# Reading a minibinder interface on carbon monoxide dehydrogenase

The target is carbon monoxide dehydrogenase from Pseudomonadota: MDMNDSQRIEAPRDVVWAALNDTEVLKACIPGCQSITMTSPTEMEAAVVLKIGPVKASFTGKVTLSNIDAPNGYTISGEGQGGVAGHARGGADVRLEADGEATILHYTVKAEVGGKIAQLGSRLIDSTARKLAGEFFEKFAATVGPQPEAAEGEEEKPEDGKSKGKWWKLGKA

The starting binder has 68 residues: DYPRFYRAARRLYRYHERIIRAGGLSNYQREKVLMDFIIRLVKLADRYGVPYEEIDPIMDRLERVVNQ

Predicted structure:
């Protein structure tokens, strides 16, 4: 499967870049993600539960970051094992382009599966992979989207302590 | 053309059910039988143009047998 697309994100490039490297954001955006943990600066371990057509499968595996060019992008790649269902591998090349106070996120995704799950056929596998990639980047854009401090919906309560309906602004003080 | 689908699906189901109920399989082996059944059932549904919602109950039924 090959997929190219882009998302406009209403946040500055440095904010988007920080989000791409935040495991809590990634966990929230990866469909079916049960856990994700940094094991080194460039490696993570993840567990996800996915539905491919009517088939439900759990995958665990490693994710590696490479070609890191902060704050412009990176390549994220990985492979996972799904037990009796088989295995999967893939990656995404992510590039960030500043557009005023917003960011255009460009991505290219490739994915392959093997074992029993591959017997479902390329049409179902490819459509599922496109859906999952789209869901991730749409959720990511929505999670990062509003500008930090774009104070809507918060003036009725003092942000006094707890502010954070949008805790994504951690680190931007 | 769902009657031909259901006739084939019933044969497929009984084959896999018999393997599970014969006993002597590890948990991993039972999961392999279930996965094989599900994959074959999906291919059968595609062949006859059956929506996946129609096969959900069939898959659930064998899954319950596997987990007994």
């Amino acid at each position: 499967m090959d997929m190219n697309d882009s998302q406009r994100i209403e946040a500055p490039r440095d904010v988007v870049w920080a989000a791409l490297n935040d495991t809590e954001v990634l966990k929230a955006c990866i469909p079916g993600c049960q856990s994700i943990t940094m094991t080194s600066p460039t490696e993570m371990e993840a567990a996800v539960v996915l539905k491919i057509g009517p088939v439900k499968a759990s995958f665990t595996g490693k994710v590696t970051l490479s070609n890191i060019d902060a704050p412009n992008g990176y390549t994220i790649s990985g492979e996972g094992q799904g037990g009796v269902a088989g295995h999967a591998r893939g990656g995404a090349d992510v590039r960030l382009e500043a557009d005023g106070e917003a960011t255009i996120l460009h991505y290219t995704v490739k994915a392959e599966v093997g074992g029993k799950i591959a017997q479902l056929g390329s049409r179902l596998i490819d459509s599922t992979a496109r859906k999952l990639a789209g869901e991730f980047f749409e959720k990511f854009a929505a999670t990062v989207g509003p500008q930090p401090e774009a104070a809507e919906g918060e003036e009725e309560k003092p942000e006094d302590g707890k502010s954070k309906g949008k805790w994504w602004k951690l680190g931007k003080a | 053309d769902y009657p031909r689908f259901y006739r084939a699906a019933r044969r497929l189901y009984r084959y896999h059910e018999r393997i599970i109920r014969a006993g002597g399989l590890s948990n991993y082996q039972r999961e392999k039988v279930l996965m094989d059944f599900i994959i074959r059932l999906v291919k059968l549904a595609d062949r006859y143009g059956v929506p996946y919602e129609e096969i959900d109950p069939i898959m659930d039924r064998l899954e319950r047998v596997v987990n007994q």

The target's site has three parts: a stretch of strand and loop carrying K51, G53, P54, V55 and K56; a short segment of G83, V84 and A85; and a helical surface of K116, I117, Q119, L120 and L124.

All structures and binding effects here are computed predictions, not laboratory measurements. Each round makes substitutions in the best binder so far, the incumbent, and is judged against it.

## The binder's second and third helices

How does I39Y, in helix 2, affect affinity? Predicted affinity decreases. A branched aliphatic side chain becomes a larger aromatic one, but neither this variant nor the starting binder can be placed reliably on the target, so contacts offer no explanation.

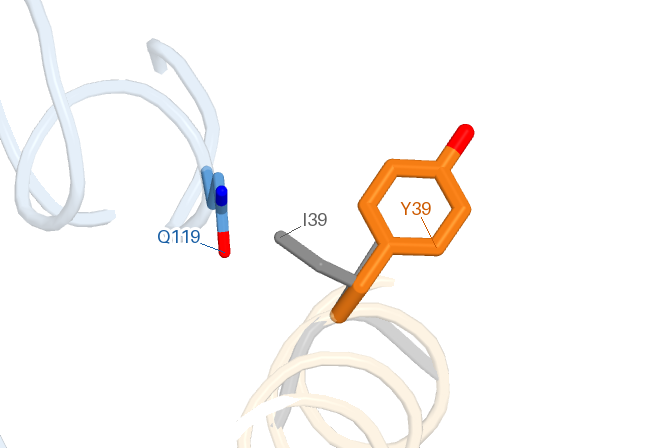
I39Y near target Q119, with the old binder overlaid on the new pose, the old side chain gray, the new one orange and target residues blue. These views use one predicted model apiece and draw its polar contacts as dashes; the text counts only contacts that most of the models share.

Can M35V in helix 2, with M59Q in helix 3, be regarded as beneficial? No, the pair is predicted to be detrimental. Two flexible, nonpolar methionines give way to a short valine and a polar glutamine. The binding geometry remains uncertain, and neither substitution can be blamed alone.

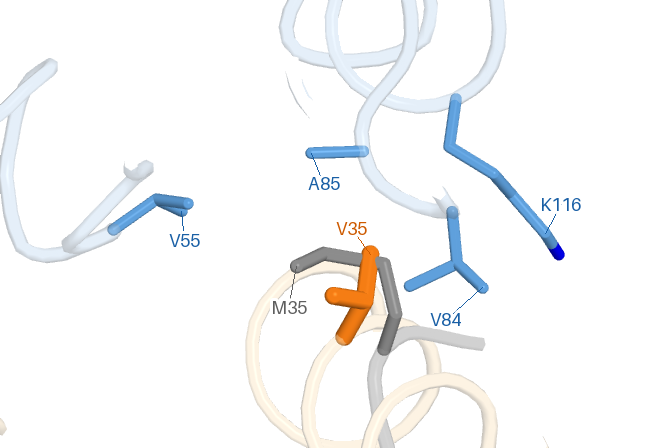
M35V with target V55, V84, A85 and K116.

Is there any binding benefit from E31K with I39Q, both in helix 2? None; together they are a predicted liability. One reverses a charge and the other makes a hydrophobic position polar. There is still no dependable pose to interpret, and the starting binder stays.

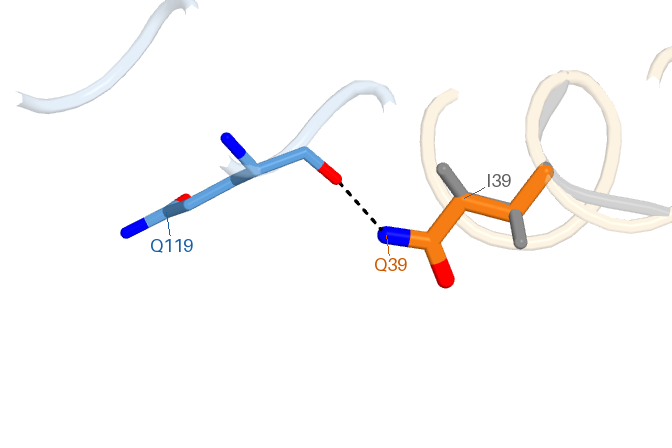
I39Q near target Q119, with the old binder overlaid on the new pose.

What follows from K32E in helix 2, with I55L and E63R in helix 3? Much stronger predicted engagement, and all three enter the incumbent. The binder now has a credible pose: its E32 rests against target V84, L55 meets target P54, and R63 just grazes target K56. Trading lysine for glutamate may suit a site bearing several lysines, and leucine may fit the proline ring well, but the credit belongs to the set.

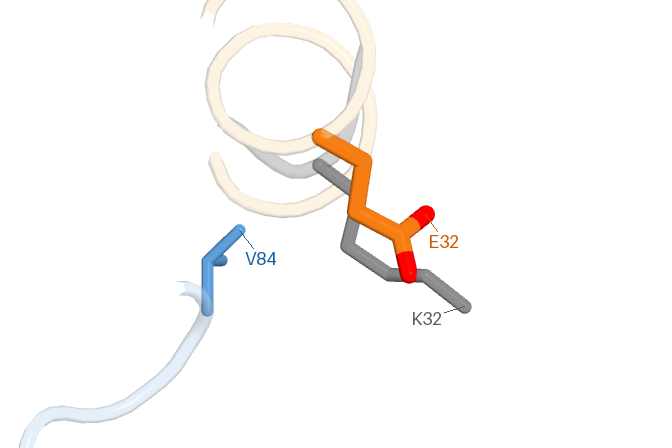
K32E beside target V84.

## Around the target's P54 and V55

True or false: would M35V with I38E, both in helix 2, boost affinity? True, predicted affinity goes up, and both are carried forward. Binder V35 keeps methionine's contacts with target V84 and K116 but loses V55 and A85. Binder E38 lies against target V55, as isoleucine did. The pose also shifts, bringing binder Y52 onto target G53 and P54.

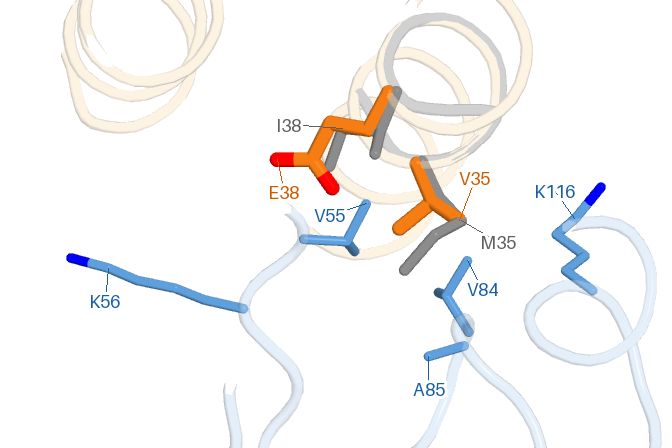
M35V and I38E with target V55, K56, V84, A85 and K116, the old binder overlaid on the new pose.

What does the reversal E38I do on its own? Predicted affinity decreases sharply, so E38 stays. Isoleucine touches target P54 as well as V55, but the binder moves: its L55 leaves target P54, and its D56 loses a salt bridge to target K51. Glutamate seems to favor a pose that keeps helix 3 engaged, which an extra local contact cannot replace.

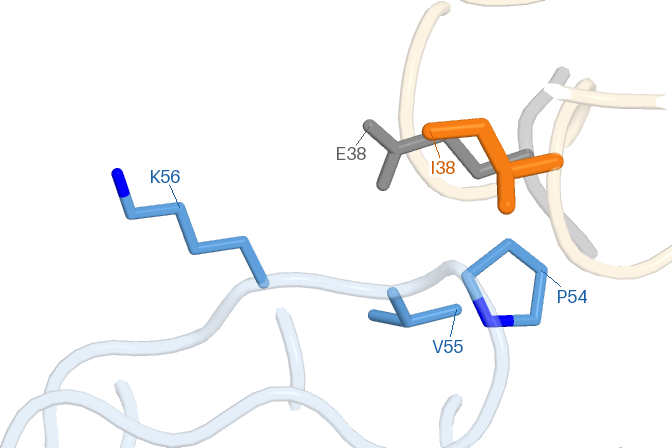
E38I with target P54, V55 and K56.

Can the other reversal, V35M, be considered beneficial? Yes, it is predicted to help, and M35 rejoins the incumbent. Valine reaches only target V84 and K116, while the longer methionine also recovers V55 and A85, plausibly tying the three parts of the site together. The earlier paired gain therefore appears to come from I38E.

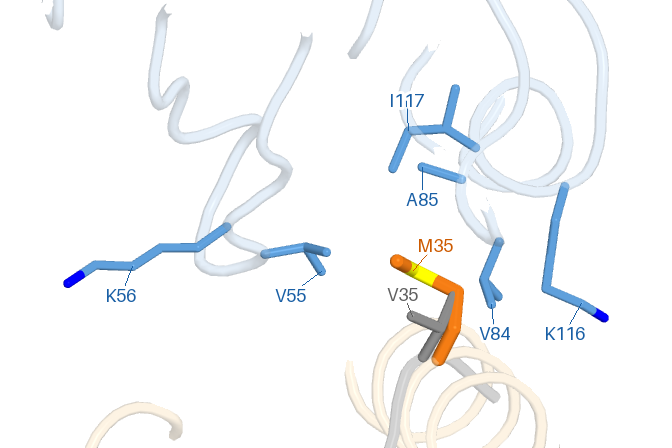
V35M with target V55, K56, V84, A85, K116 and I117.

Does M59V, in helix 3, bring any binding benefit? Yes, a predicted benefit, and V59 is kept. Either side chain sits against target P54. Elsewhere, binder M35 gains target I117, while binder E31 leaves target V84 and binder Y52 leaves target G53 and P54. The compact valine may let the interface settle more favorably, though these mixed changes give no single explanation.

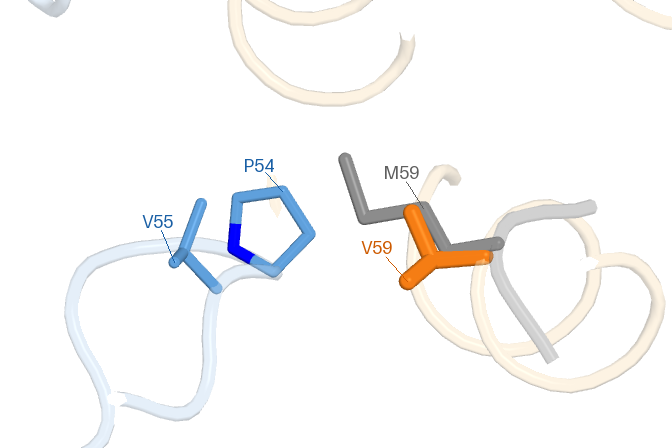
M59V with target P54 and V55.

What would M35V do in this new setting? Engagement is predicted to weaken, so methionine stays. Valine holds target V84 and K116 but gives up V55, A85 and I117. Binder E31 regains target V84, apparently too little to offset the shorter reach.

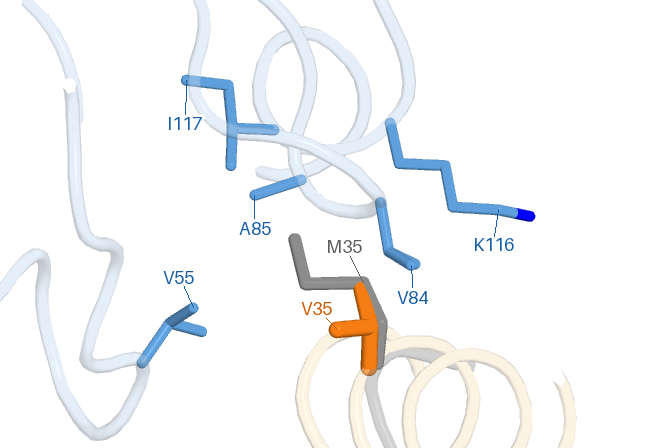
M35V with target V55, V84, A85, K116 and I117.

Is it true that E38F with V42Y, both in helix 2, would raise affinity? No; modelled affinity falls steeply. Binder F38 adds target P54 to V55, and Y42 keeps valine's partners, target P54, L120 and L124. Binder R63 gains a hydrogen bond to the backbone of target P54, but binder I39 loses target L120 and binder L55 loses target P54. The two rings may crowd their neighbors away from the surface, and neither is kept.

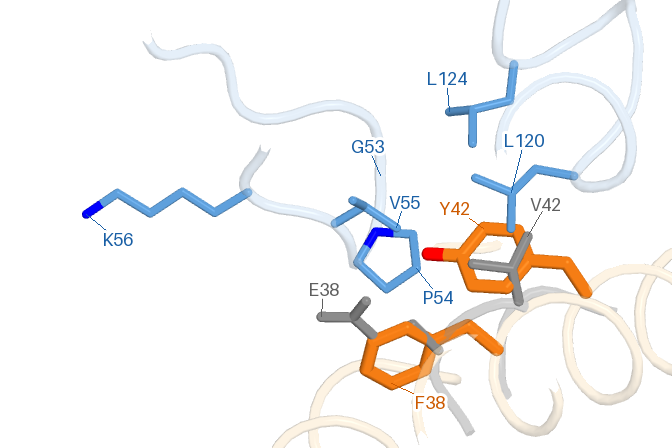
V42Y and E38F with target G53, P54, V55, K56, L120 and L124.

How does affinity respond to Y28A, M35F and E38I, all in helix 2? It decreases greatly in the prediction, and the incumbent stands. Alanine loses tyrosine's contact with target V84, F35 retains only target V55 and K116, and I38 stays on target V55. Binder E32 also leaves target V84, and binder I39 leaves target K116 and L120. Packing thins widely, though the individual costs cannot be separated.

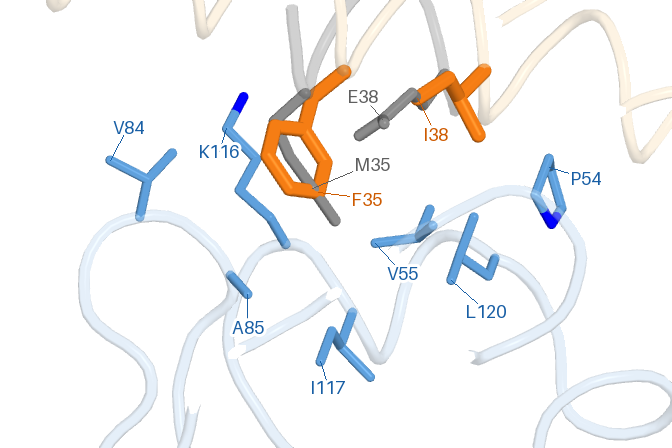
M35F and E38I with target P54, V55, V84, A85, K116, I117 and L120.

## The target's K51 and the neighboring nonpolar patch

Can D56E, in helix 3, be regarded as beneficial? No, it is predicted to be detrimental. Glutamate preserves the salt bridge to target K51 and adds packing against K51 and P54. Binder E31 also picks up target V84, and binder Y52 target G53. These gains do not explain the decline; perhaps aspartate, which stays, makes the bridge with less loss of flexibility.

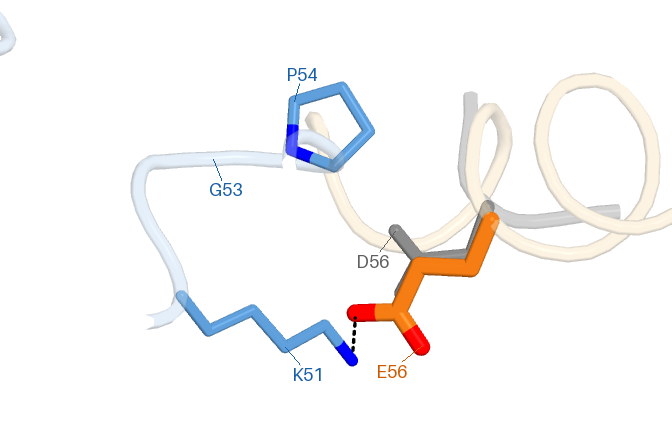
D56E with target K51, G53 and P54.

Any binding benefit from M35L? No benefit and no harm are predicted, so M35 remains. Leucine covers target V55, V84, A85 and K116, missing only I117, while binder E31 gains target V84. An aliphatic side chain with enough reach appears sufficient here.

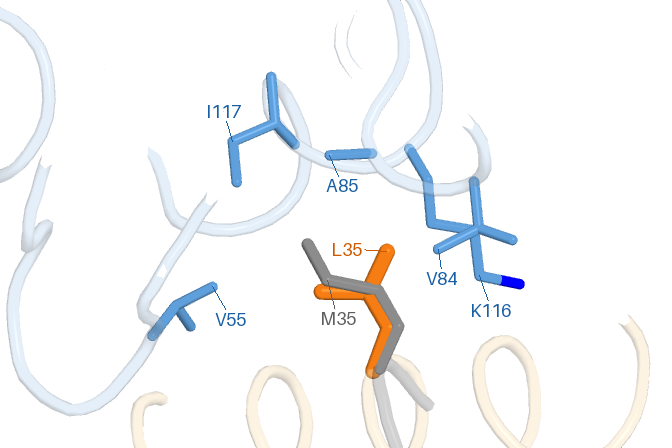
M35L with target V55, V84, A85, K116 and I117.

What is the consequence of E38L with I58H, the latter in helix 3? Much weaker predicted engagement, and both are dropped. Leucine adds target P54 to V55, binder M35 loses target I117, and position 58 has no lasting target contact in either form. The result echoes the other hydrophobic replacements of E38, although histidine could contribute by disturbing the binder itself.

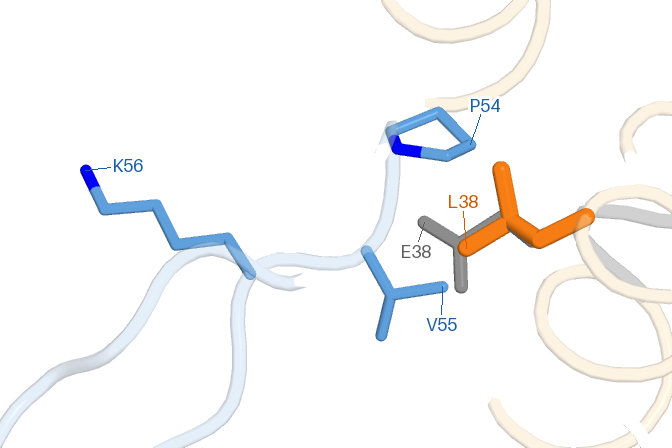
E38L with target P54, V55 and K56.

True or false: would D56F boost affinity? False; computed affinity goes far down, and D56 stays. The ring lies against target G53 and P54, but the salt bridge to K51 disappears, and binder M35 loses target I117. Nonpolar contact seems a poor exchange for that charge pair.

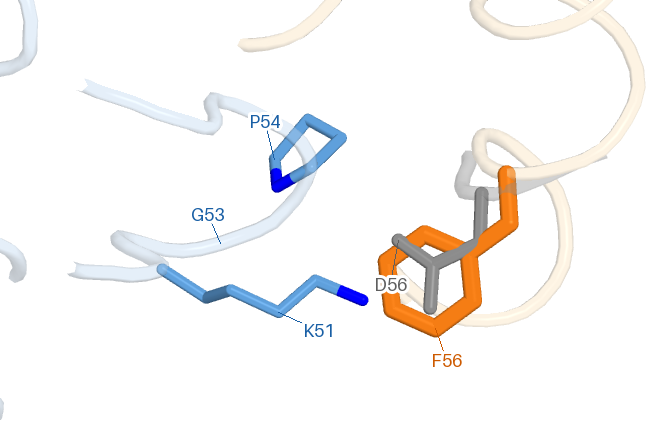
D56F with target K51, G53 and P54.

## The binder's periphery and the face of helix 2

What effect does Y6N in helix 1, with E32K in helix 2, have on affinity? A large predicted decrease, so neither is kept. Position 6 makes no consistent target contact before or after. Binder K32 still touches target V84, but the pose shifts and binder M35 loses target I117. Repulsion from the site's lysines is a reasonable inference, although E32K is not tested alone.

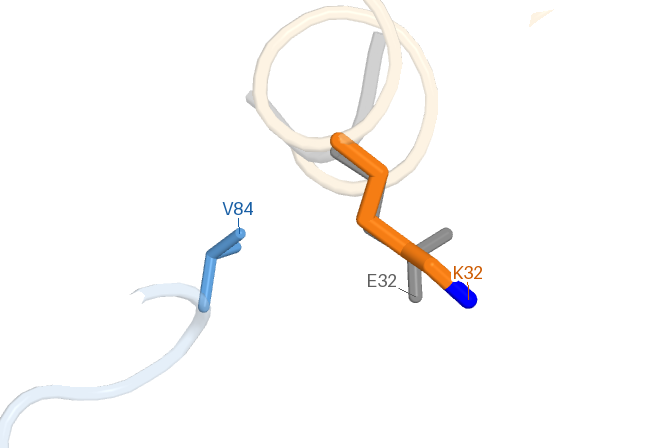
E32K beside target V84.

Can Y6F in helix 1, L25Y in a loop and R61L in helix 3 be counted as beneficial? No, they are detrimental in the model and are set aside. None of these positions steadily touches the target in either form, and binder E31 gains target V84. The contacts leave this loss unexplained.

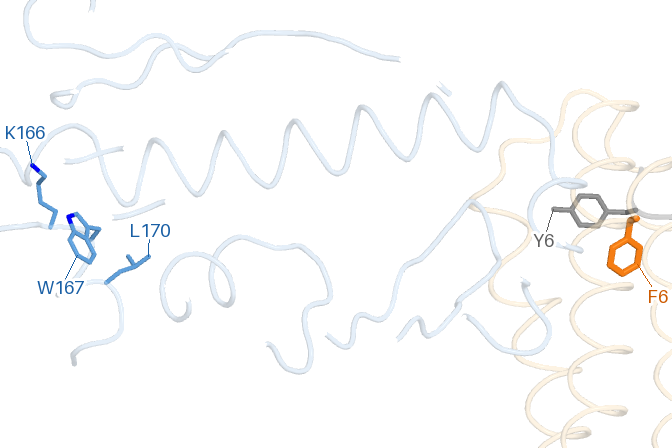
Y6F with target K166, W167 and L170.

Is there any binding benefit from I39V? Neither benefit nor harm is predicted, and I39 stays. Both side chains meet target K116, Q119 and L120, suggesting that this spot tolerates a slightly smaller branched residue.

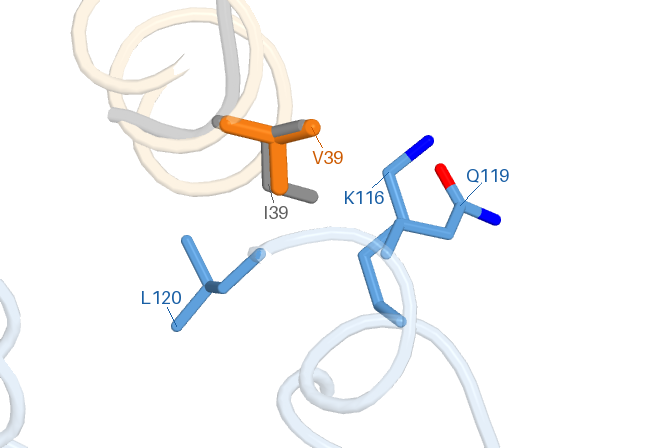
I39V with target K116, Q119 and L120.

## The assembled interface

The best design overall carries K32E, I38E, I55L, M59V and E63R: DYPRFYRAARRLYRYHERIIRAGGLSNYQREEVLMDFEIRLVKLADRYGVPYEELDPIVDRLRRVVNQ

It has a confidently modelled interface and is predicted to bind far better than the starting binder.

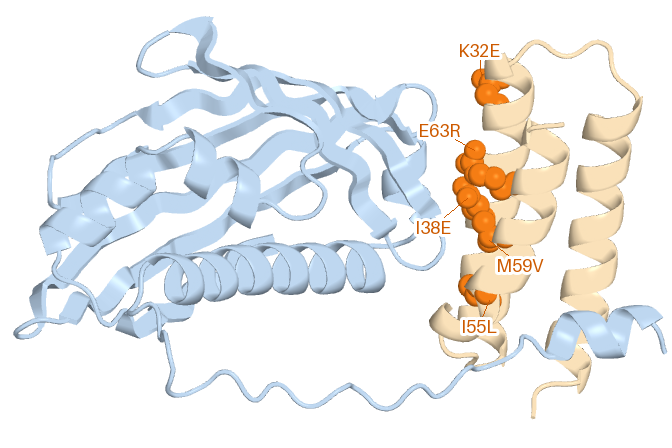
The final complex, with the target pale blue, the binder pale orange and side chains that differ from the start as orange spheres.

The predictions favor an aliphatic core on the binder's helix 2. Position 35 does best with methionine or leucine, long enough to span target V55, V84, A85 and K116. Position 39 accepts isoleucine or valine against the target's helical surface, and binder V42 links target P54 to L120 and L124. On helix 3, L55 and a compact V59 cover target P54. Binder Y28 and Y52 extend the packing to target V84 and L124, respectively.

Around that core, the predictions favor acidic binder residues: aspartate at 56 to pair with target K51, glutamate at 38 and, less certainly, glutamate at 32. They disfavor valine at 35, hydrophobic replacements at 38, and a longer or aromatic side chain at 56. Lysine at 32 and aromatic rings at 35 or 42 also look risky, though that evidence comes only from combined substitutions.